The starting design is a nanobody set against the intracellular proteinase inhibitor BsuPI domain-containing protein of Halolamina. All structures and changes in binding described here are computed from predicted interfaces, not measured.

Target sequence, possibly a single domain: MLETSLRSQRRDGALAFDLTVENRGDDPVELTFPDAQRLRVSLYPADADGEAAPIWRSDADRMFAQVLGSETIPAGESVTFSTAWKEPEPGEYHAVGEMTCQDRDVTAEETVLI

Starting nanobody: ELQLVESGGGLVQAGGSLTVSCAASGFTFHFYGLGWSRQAPGKERELVAYIKGGGSTKYEDTVKGRFTISRDNAKNTLYLQMNSLKPEDTAMYYCARRGLYGSNRFYWGQGTQVTVSG

A model of the two together, with the target as the first chain:
Amino acid sequence: MLETSLRSQRRDGALAFDLTVENRGDDPVELTFPDAQRLRVSLYPADADGEAAPIWRSDADRMFAQVLGSETIPAGESVTFSTAWKEPEPGEYHAVGEMTCQDRDVTAEETVLI
Amino acid sequence: ELQLVESGGGLVQAGGSLTVSCAASGFTFHFYGLGWSRQAPGKERELVAYIKGGGSTKYEDTVKGRFTISRDNAKNTLYLQMNSLKPEDTAMYYCARRGLYGSNRFYWGQGTQVTVSG
């Protein structure tokens, strides 16, 4: 059983996002990935639903090495992945952080007011 | 973690009515579009009803006017009211949550069986 949380913090002009994934089960969990990307954070206006285009996405202008990979989370342990919105604009947003892994929904969400 | 748990299936006579429910957890319910799909033996799974986070609905032609999808955001529950049931509506019914913008992916529950006799 995976538990997820998304936290945002201001860091000197940027808004940093941390997605923490905790394995609360008794067995290791292996997540597989089609490329080097691990985390994606998407921001939506507070009044939009998830079918609207995000106003910002952490991977919009990035390229990732096309190499298969995996992350193993041992039982009882957690891992944290991070990214940042370097030029945040004031507003209220719904943030969704997701692991870009195959075959599982590993997400967390947070309301962001800046 | 995302969970979708369907209930309310059963045996019903042709012409009858039935409501199936889906209890959802592990995501911000009102943000996502949700739907019902069904799969009969030997057939492909088909999405029969869909409701957006904003509440607008869409139906497959074969169920329009008979089926009504709804959501209760306070209870994190999705419903499908099925009226004027026909034997060809017999199927396993699955709750589905859509992925985010740009994704055609759906996440499914375990399903609940609806059997229409007569």
């Amino acid at each position: 059983m995976l538990e997820t949380s998304l936290r945002s913090q201001r860091r000197d002009g940027a808004l940093a996002f941390d997605l923490t994934v905790e394995n609360r089960g008794d067995d290791p969990v292996e997540l597989t990935f089609p490329d080097a990307q691990r985390l994606r954070v998407s921001l939506y206006p507070a009044d939009a639903d998830g079918e609207a285009a995000p106003i910002w996405r952490s991977d919009a202008d990035r390229m990732f090495a096309q190499v298969l990979g995996s992350e193993t989370i041992p039982a009882g342990e957690s891992v944290t992945f991070s990214t940042a919105w370097k030029e945040p604009e004031p507003g209220e947003y719904h943030a969704v952080g997701e692991m870009t892994c195959q075959d599982r929904d590993v997400t967390a969400e947070e309301t962001v007011l800046i | 973690e995302l969970q979708l748990v369907e209930s309310g299936g059963g045996l019903v006579q042709a012409g009858g009515s039935l409501t199936v429910s889906c209890a959802a957890s592990g995501f911000t319910f009102h943000f996502y579009g949700l739907g019902w799909s069904r799969q009969a033996p030997g057939k492909e799974r088909e999405l029969v009803a869909y409701i957006k986070g904003g509440g607008s609905t869409k139906y497959e032609d074969t169920v329009k006017g008979r089926f009504t999808i709804s959501r209760d955001n306070a209870k994190n529950t999705l419903y499908l009211q099925m009226n004027s049931l026909k034997p060809e509506d017999t199927a396993m019914y699955y709750c589905a949550r859509r992925g985010l913008y740009g994704s055609n992916r759906f996440y499914w529950g375990q399903g609940t069986q609806v059997t229409v006799s007569g």

Numbering is sequential along each chain, not by an antibody scheme. In CDR1, Phe31 rests against the target's strand residues Tyr44, His94 and Val96 and its loop residues Asp49 and Gly50, while Thr28 and Tyr32 hydrogen-bond to target Glu109. CDR2 meets target Asp49 and Glu51. In CDR3, Arg97 and Arg98 form salt bridges with target Asp105 and Glu51, respectively, Leu100 touches target Val96, and Tyr101 lies along the target loop from Gly50 to Pro54. Every swap is made in the binder.

## Design 1: Gly54

Q: What does serine in place of Gly54 do?

A: Predicted affinity is about unchanged, and the starting design stays. This CDR2 position hydrogen-bonds to target Asp49 through its backbone, which serine can do as well as glycine.

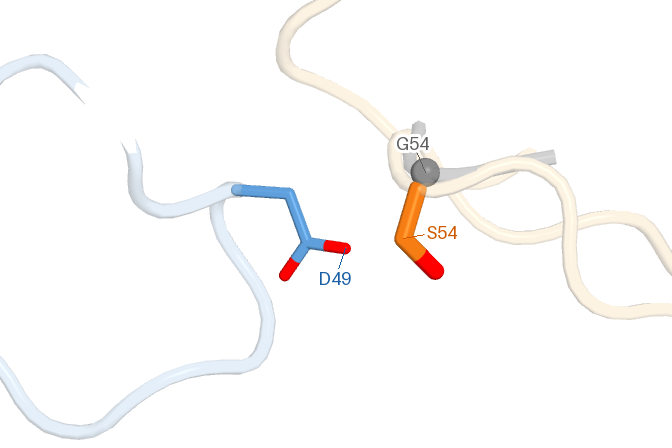
Serine (orange) in place of Gly54 (gray), beside target Asp49 (blue). Dashes in these pictures mark polar contacts in a single prediction; the text goes by what most predictions agree on, which may be fewer bonds.

## Design 2: Phe31

Q: How does asparagine in place of Phe31 fare?

A: It ranks far lower, and the binder cannot be placed reliably. A small polar amide probably cannot replace a ring that covers target Tyr44, His94 and Val96.

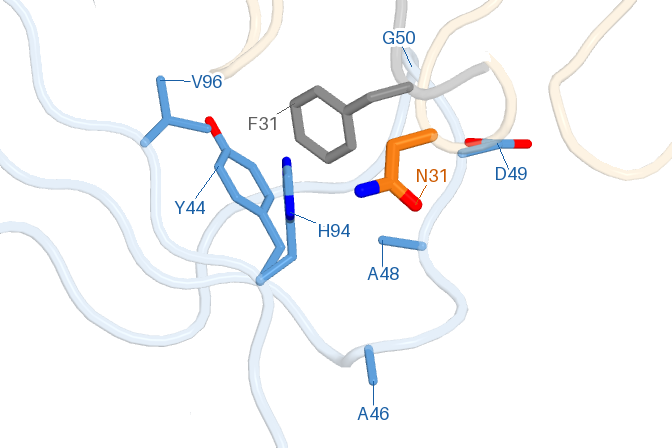
Asparagine in place of Phe31, with target Tyr44, His94 and Val96.

## Design 3: Gly53 and Tyr101

Q: What follows from arginine in place of Gly53 with leucine in place of Tyr101?

A: Predicted affinity falls sharply, and the new contacts are uncertain. Gly53 only grazes target Asp49, whereas Tyr101 lies against target Ala52, Ala53 and Pro54. Added bulk in CDR2, the missing CDR3 ring, or both could be responsible.

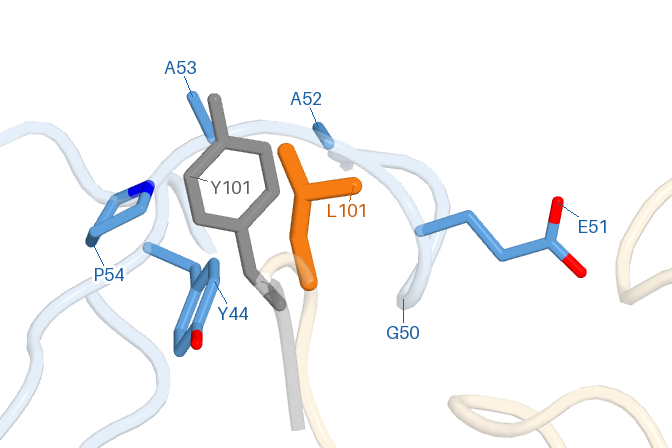
Leucine in place of Tyr101, with target Ala52, Ala53 and Pro54.

## Design 4: Arg98 and Leu100

Q: What about lysine in place of Arg98 with proline in place of Leu100?

A: The pair is computed to be unfavorable, with no dependable pose. Lysine keeps the charge that pairs with target Glu51, while proline removes the leucine touching target Val96 and restricts the CDR3 backbone. Their effects cannot be separated here.

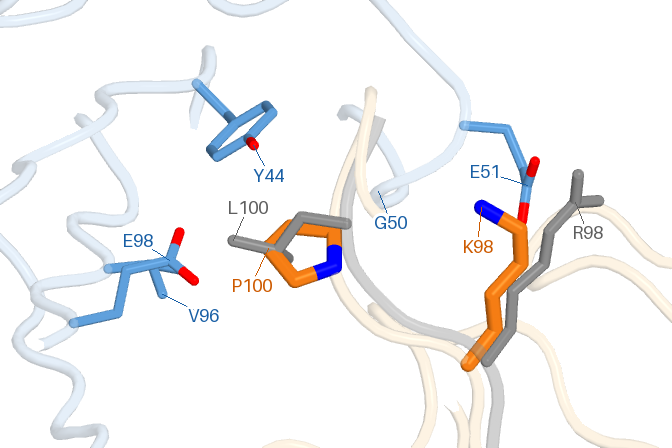
Lysine in place of Arg98 and proline in place of Leu100, with target Glu51 and Val96.

## Design 5: Tyr107

Q: What happens with tryptophan in place of Tyr107?

A: The design ranks higher and becomes the best design so far. At this end of CDR3, tyrosine touches target Asp105, but tryptophan spreads across Asp103 and Arg104 of that loop too. Binder Arg105 also gains a hydrogen bond to the backbone of target Gln102. The broader ring seems to seat CDR3 more fully.

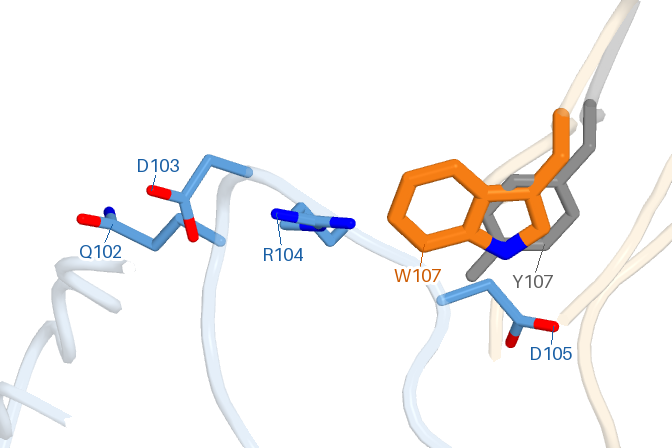
Tryptophan in place of Tyr107, with target Gln102 through Asp105.

## Design 6: Leu100

Q: With Trp107 carried forward, what does lysine in place of Leu100 do?

A: It is predicted to impair binding severely. Lysine still touches target Val96 and adds salt bridges to target Glu98 and Asp105 and a hydrogen bond to target Thr107, so the contacts do not explain the result. Stripping water from the charge may cost more than these bonds repay.

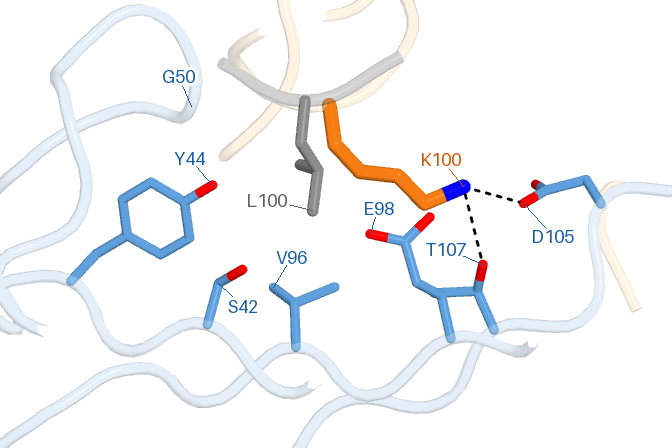
Lysine in place of Leu100, with target Val96, Glu98, Asp105 and Thr107.

## Design 7: Phe31

Q: How does tyrosine in place of Phe31 compare?

A: Predicted affinity falls steeply, and no trustworthy pose emerges. Only a hydroxyl is added, which suggests that the site around target Tyr44, His94 and Val96 lacks either room or a partner for a polar tip.

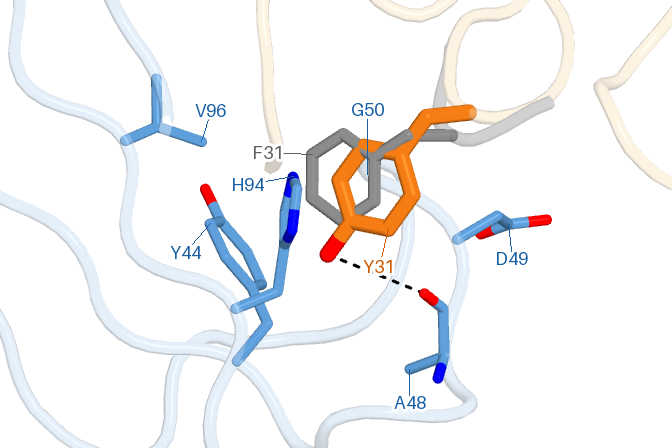
Tyrosine in place of Phe31, with target Tyr44, His94 and Val96.

## Design 8: Lys52 and Arg98

Q: What comes of arginine in place of Lys52 with lysine in place of Arg98?

A: Predicted affinity rises, and both swaps join the best design so far. Where Lys52 simply touches target Glu51, arginine's broad charged tip forms salt bridges with target Asp49 and Glu51. Lys98 keeps the bridge to Glu51 and also packs against it. The pair appears to fit this acidic loop better, though neither swap can take the credit alone.

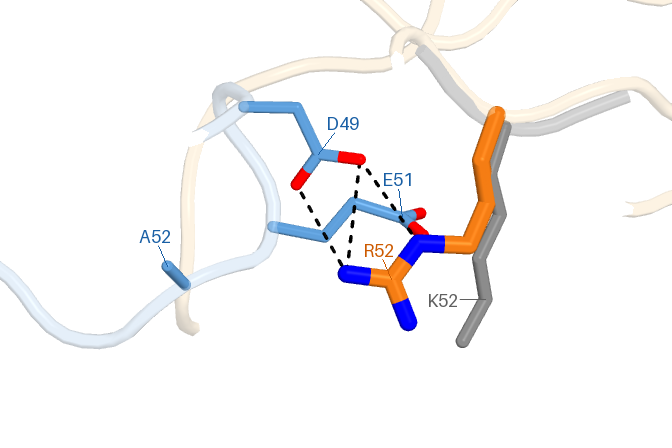
Arginine in place of Lys52, with target Asp49 and Glu51.

## Design 9: Tyr101

Q: What is the effect of arginine in place of Tyr101?

A: It ranks lower than the best design so far. Arginine keeps the backbone bond to target Gly50 and adds a hydrogen bond to the backbone of target Glu51, but leaves target Ala52 and Pro54. Binder Arg52 and Lys98 lose their salt bridges to Glu51, so the ring may also help position its neighbors.

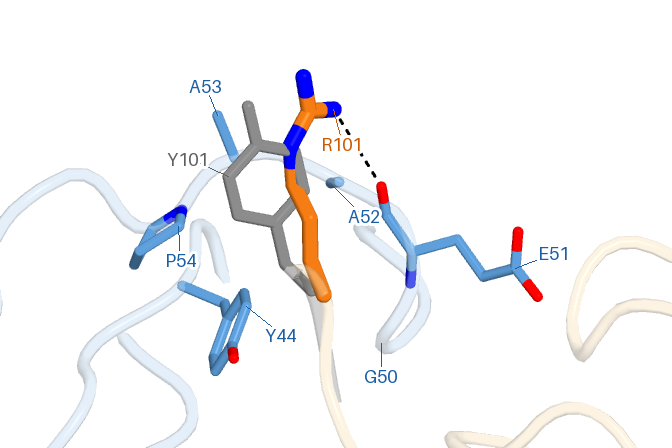
Arginine in place of Tyr101, with target Gly50 through Pro54.

## Design 10: Tyr101

Q: And proline in place of Tyr101?

A: This is computed to be strongly unfavorable. Proline, which has no amide hydrogen, loses the backbone bond to target Gly50. It touches target Tyr44, Gly50 and Glu51 but no longer covers Ala52 through Pro54. Binder Arg52 also loses its salt bridges, suggesting a wider disturbance along the loop.

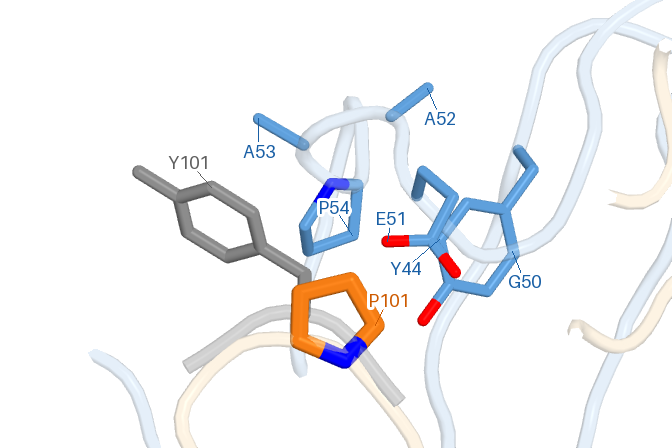
Proline in place of Tyr101, with target Tyr44 and Gly50 through Pro54.

## Design 11: Gly53

Q: Where does lysine in place of Gly53 rank?

A: It ranks lower. Lysine packs against target Ala48 and Asp49 and hydrogen-bonds to the Ala48 backbone, but Asp49 loses its salt bridge with binder Arg52 and its hydrogen bond with binder Gly54. The new contacts seem to displace more useful ones.

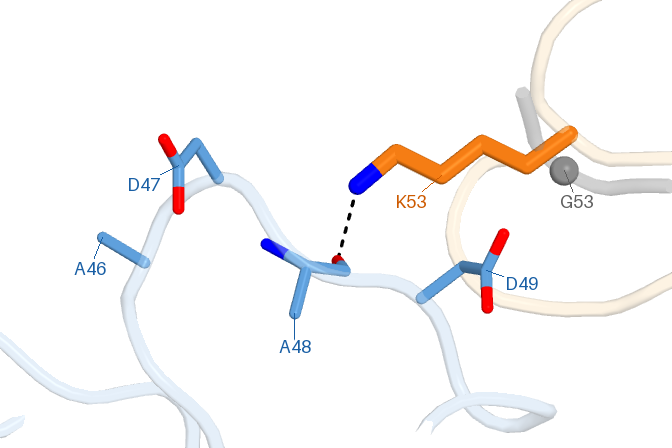
Lysine in place of Gly53, with target Ala48 and Asp49.

## Design 12: Thr28 and Arg105

Q: What do isoleucine in place of Thr28 and glycine in place of Arg105 do together?

A: They are predicted to impair binding greatly. Isoleucine, lacking a hydroxyl, still touches target His94 but makes no hydrogen bonds to target Glu109. Glycine gives up the bond to target Gln102, and binder Lys98 loses its salt bridge to target Glu51. Either swap could account for the drop.

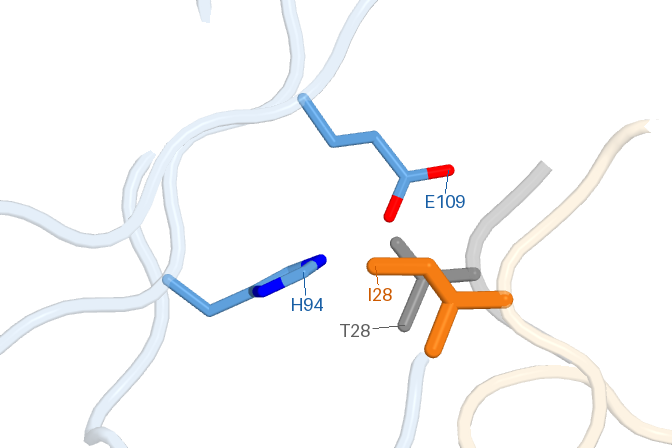
Isoleucine in place of Thr28, with target His94 and Glu109.

## Design 13: Gly53

Q: How does aspartate in place of Gly53 fare?

A: Predicted affinity falls. Like glycine, aspartate only brushes target Asp49, and binder Gly54 loses its bond to that residue. Charge repulsion may contribute, but lysine breaks the same bond, so the turn probably depends on glycine's small size or flexibility.

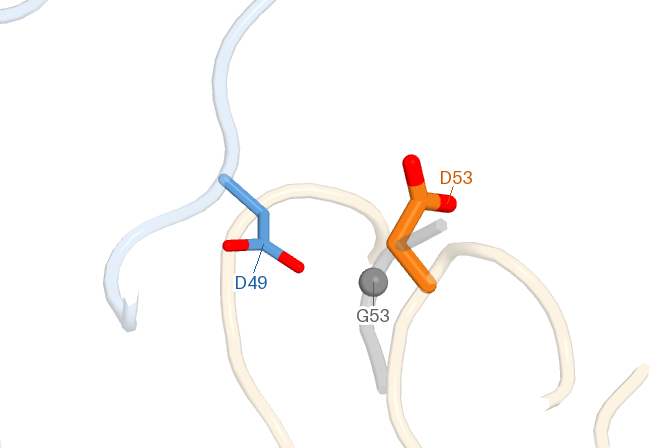
Aspartate in place of Gly53, beside target Asp49.

## Design 14: Phe31

Q: With binder Arg52, Lys98 and Trp107 present, what does asparagine in place of Phe31 do?

A: It again ranks far lower, with no reliable placement. The gains elsewhere apparently cannot make up for the ring nestled between the target's strands and its Ala48 to Gly50 stretch.

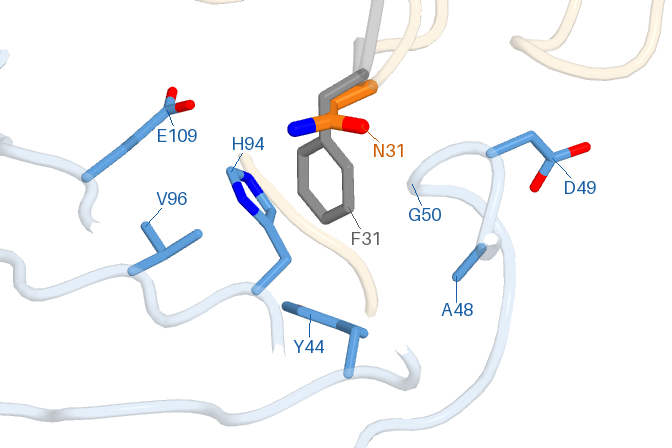
Asparagine in place of Phe31, with target Tyr44, Ala48, His94 and Val96.

## Design 15: Gly54 and Arg105

Q: What results from aspartate in place of Gly54 with methionine in place of Arg105?

A: The combination is computed to be highly unfavorable. Aspartate loses the backbone bond to target Asp49, perhaps through repulsion, and methionine, unable to replace the bond to target Gln102, finds no lasting contact. Salt bridges from binder Arg52 to target Asp49 and binder Lys98 to target Glu51 also disappear. Each swap's share is unknown.

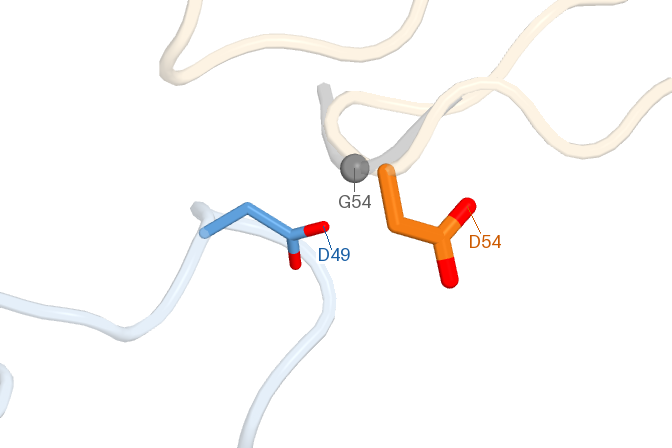
Aspartate in place of Gly54, beside target Asp49.

## Design 16: Tyr32

Q: What happens with tryptophan in place of Tyr32?

A: It is predicted to improve binding and gives the best design so far. Tryptophan keeps the packing and hydrogen bond with target Glu109 while reaching target Val96. Binder Gly53 gains a backbone bond to target Asp49, although binder Arg52 loses its bridge to target Glu51. Wider nonpolar cover of the strands plausibly helps outweigh that loss.

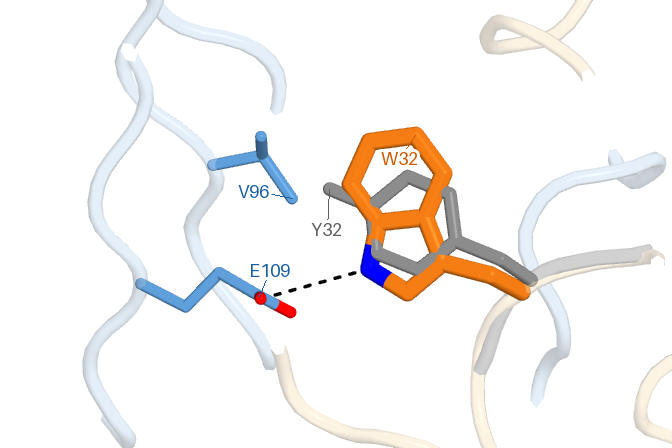
Tryptophan in place of Tyr32, with target Val96 and Glu109.

## Design 17: Leu100

Q: With Trp32 carried forward, how does isoleucine in place of Leu100 compare?

A: It ranks about level, so leucine stays. Both touch target Tyr44 and Val96, and isoleucine's added contact with target Glu98 brings no evident benefit. Either nonpolar shape seems to suit this patch.

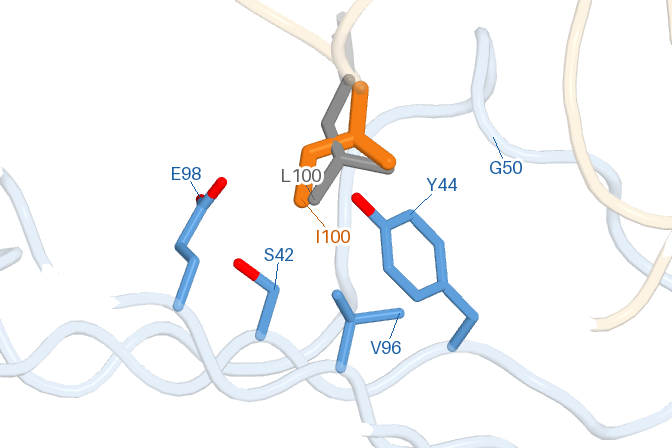
Isoleucine in place of Leu100, with target Tyr44, Val96 and Glu98.

## Design 18: Gly54

Q: What does arginine in place of Gly54 do?

A: Predicted affinity holds roughly steady, and glycine stays. Arginine keeps the backbone bond to target Asp49, packs against it, and hydrogen-bonds to the backbone of target Asp47. As with serine, the preserved bond seems to matter more than anything the side chain adds.

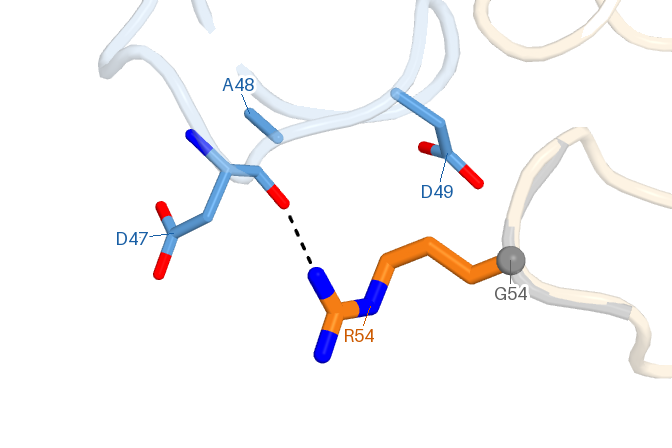
Arginine in place of Gly54, with target Asp47, Ala48 and Asp49.

## What the target wants

Design 16 is the best overall, ranking far higher than the start with a confidently predicted interface. It carries tryptophan in place of both Tyr32 and Tyr107, arginine in place of Lys52, and lysine in place of Arg98.

Its sequence: ELQLVESGGGLVQAGGSLTVSCAASGFTFHFWGLGWSRQAPGKERELVAYIRGGGSTKYEDTVKGRFTISRDNAKNTLYLQMNSLKPEDTAMYYCARKGLYGSNRFWWGQGTQVTVSG

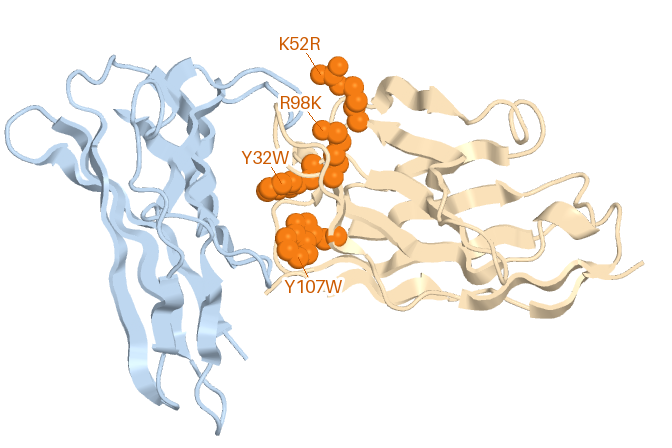
The final complex, with the target pale blue, the binder pale orange and the changed side chains as orange spheres.

The predictions favor a nonpolar center over target Tyr44, His94 and Val96, supplied by phenylalanine at binder position 31 and leucine or isoleucine at 100. Around it they favor broad rings on the binder: Trp32 on the strands, Tyr101 along the target's Gly50 to Pro54 loop, and Trp107 against target Arg104 and Asp105.

Target Asp49, Glu51 and Asp105 are best met by positive side chains, here binder Arg52, Lys98 and Arg97, with backbone bonds to Asp49 from binder positions 53 and 54. Glycine is preferred at 53, while 54 also accepts serine or arginine. The hydrogen bonds of binder Thr28 and Arg105 look worth keeping, though neither residue is changed alone.

The predictions disfavor polar groups at 31, lysine at 100, loss of the ring at 101, and either charge at 53. Extra contacts appear to be a poor trade when they put a charge on the nonpolar center or disturb existing bonds to the acidic loop.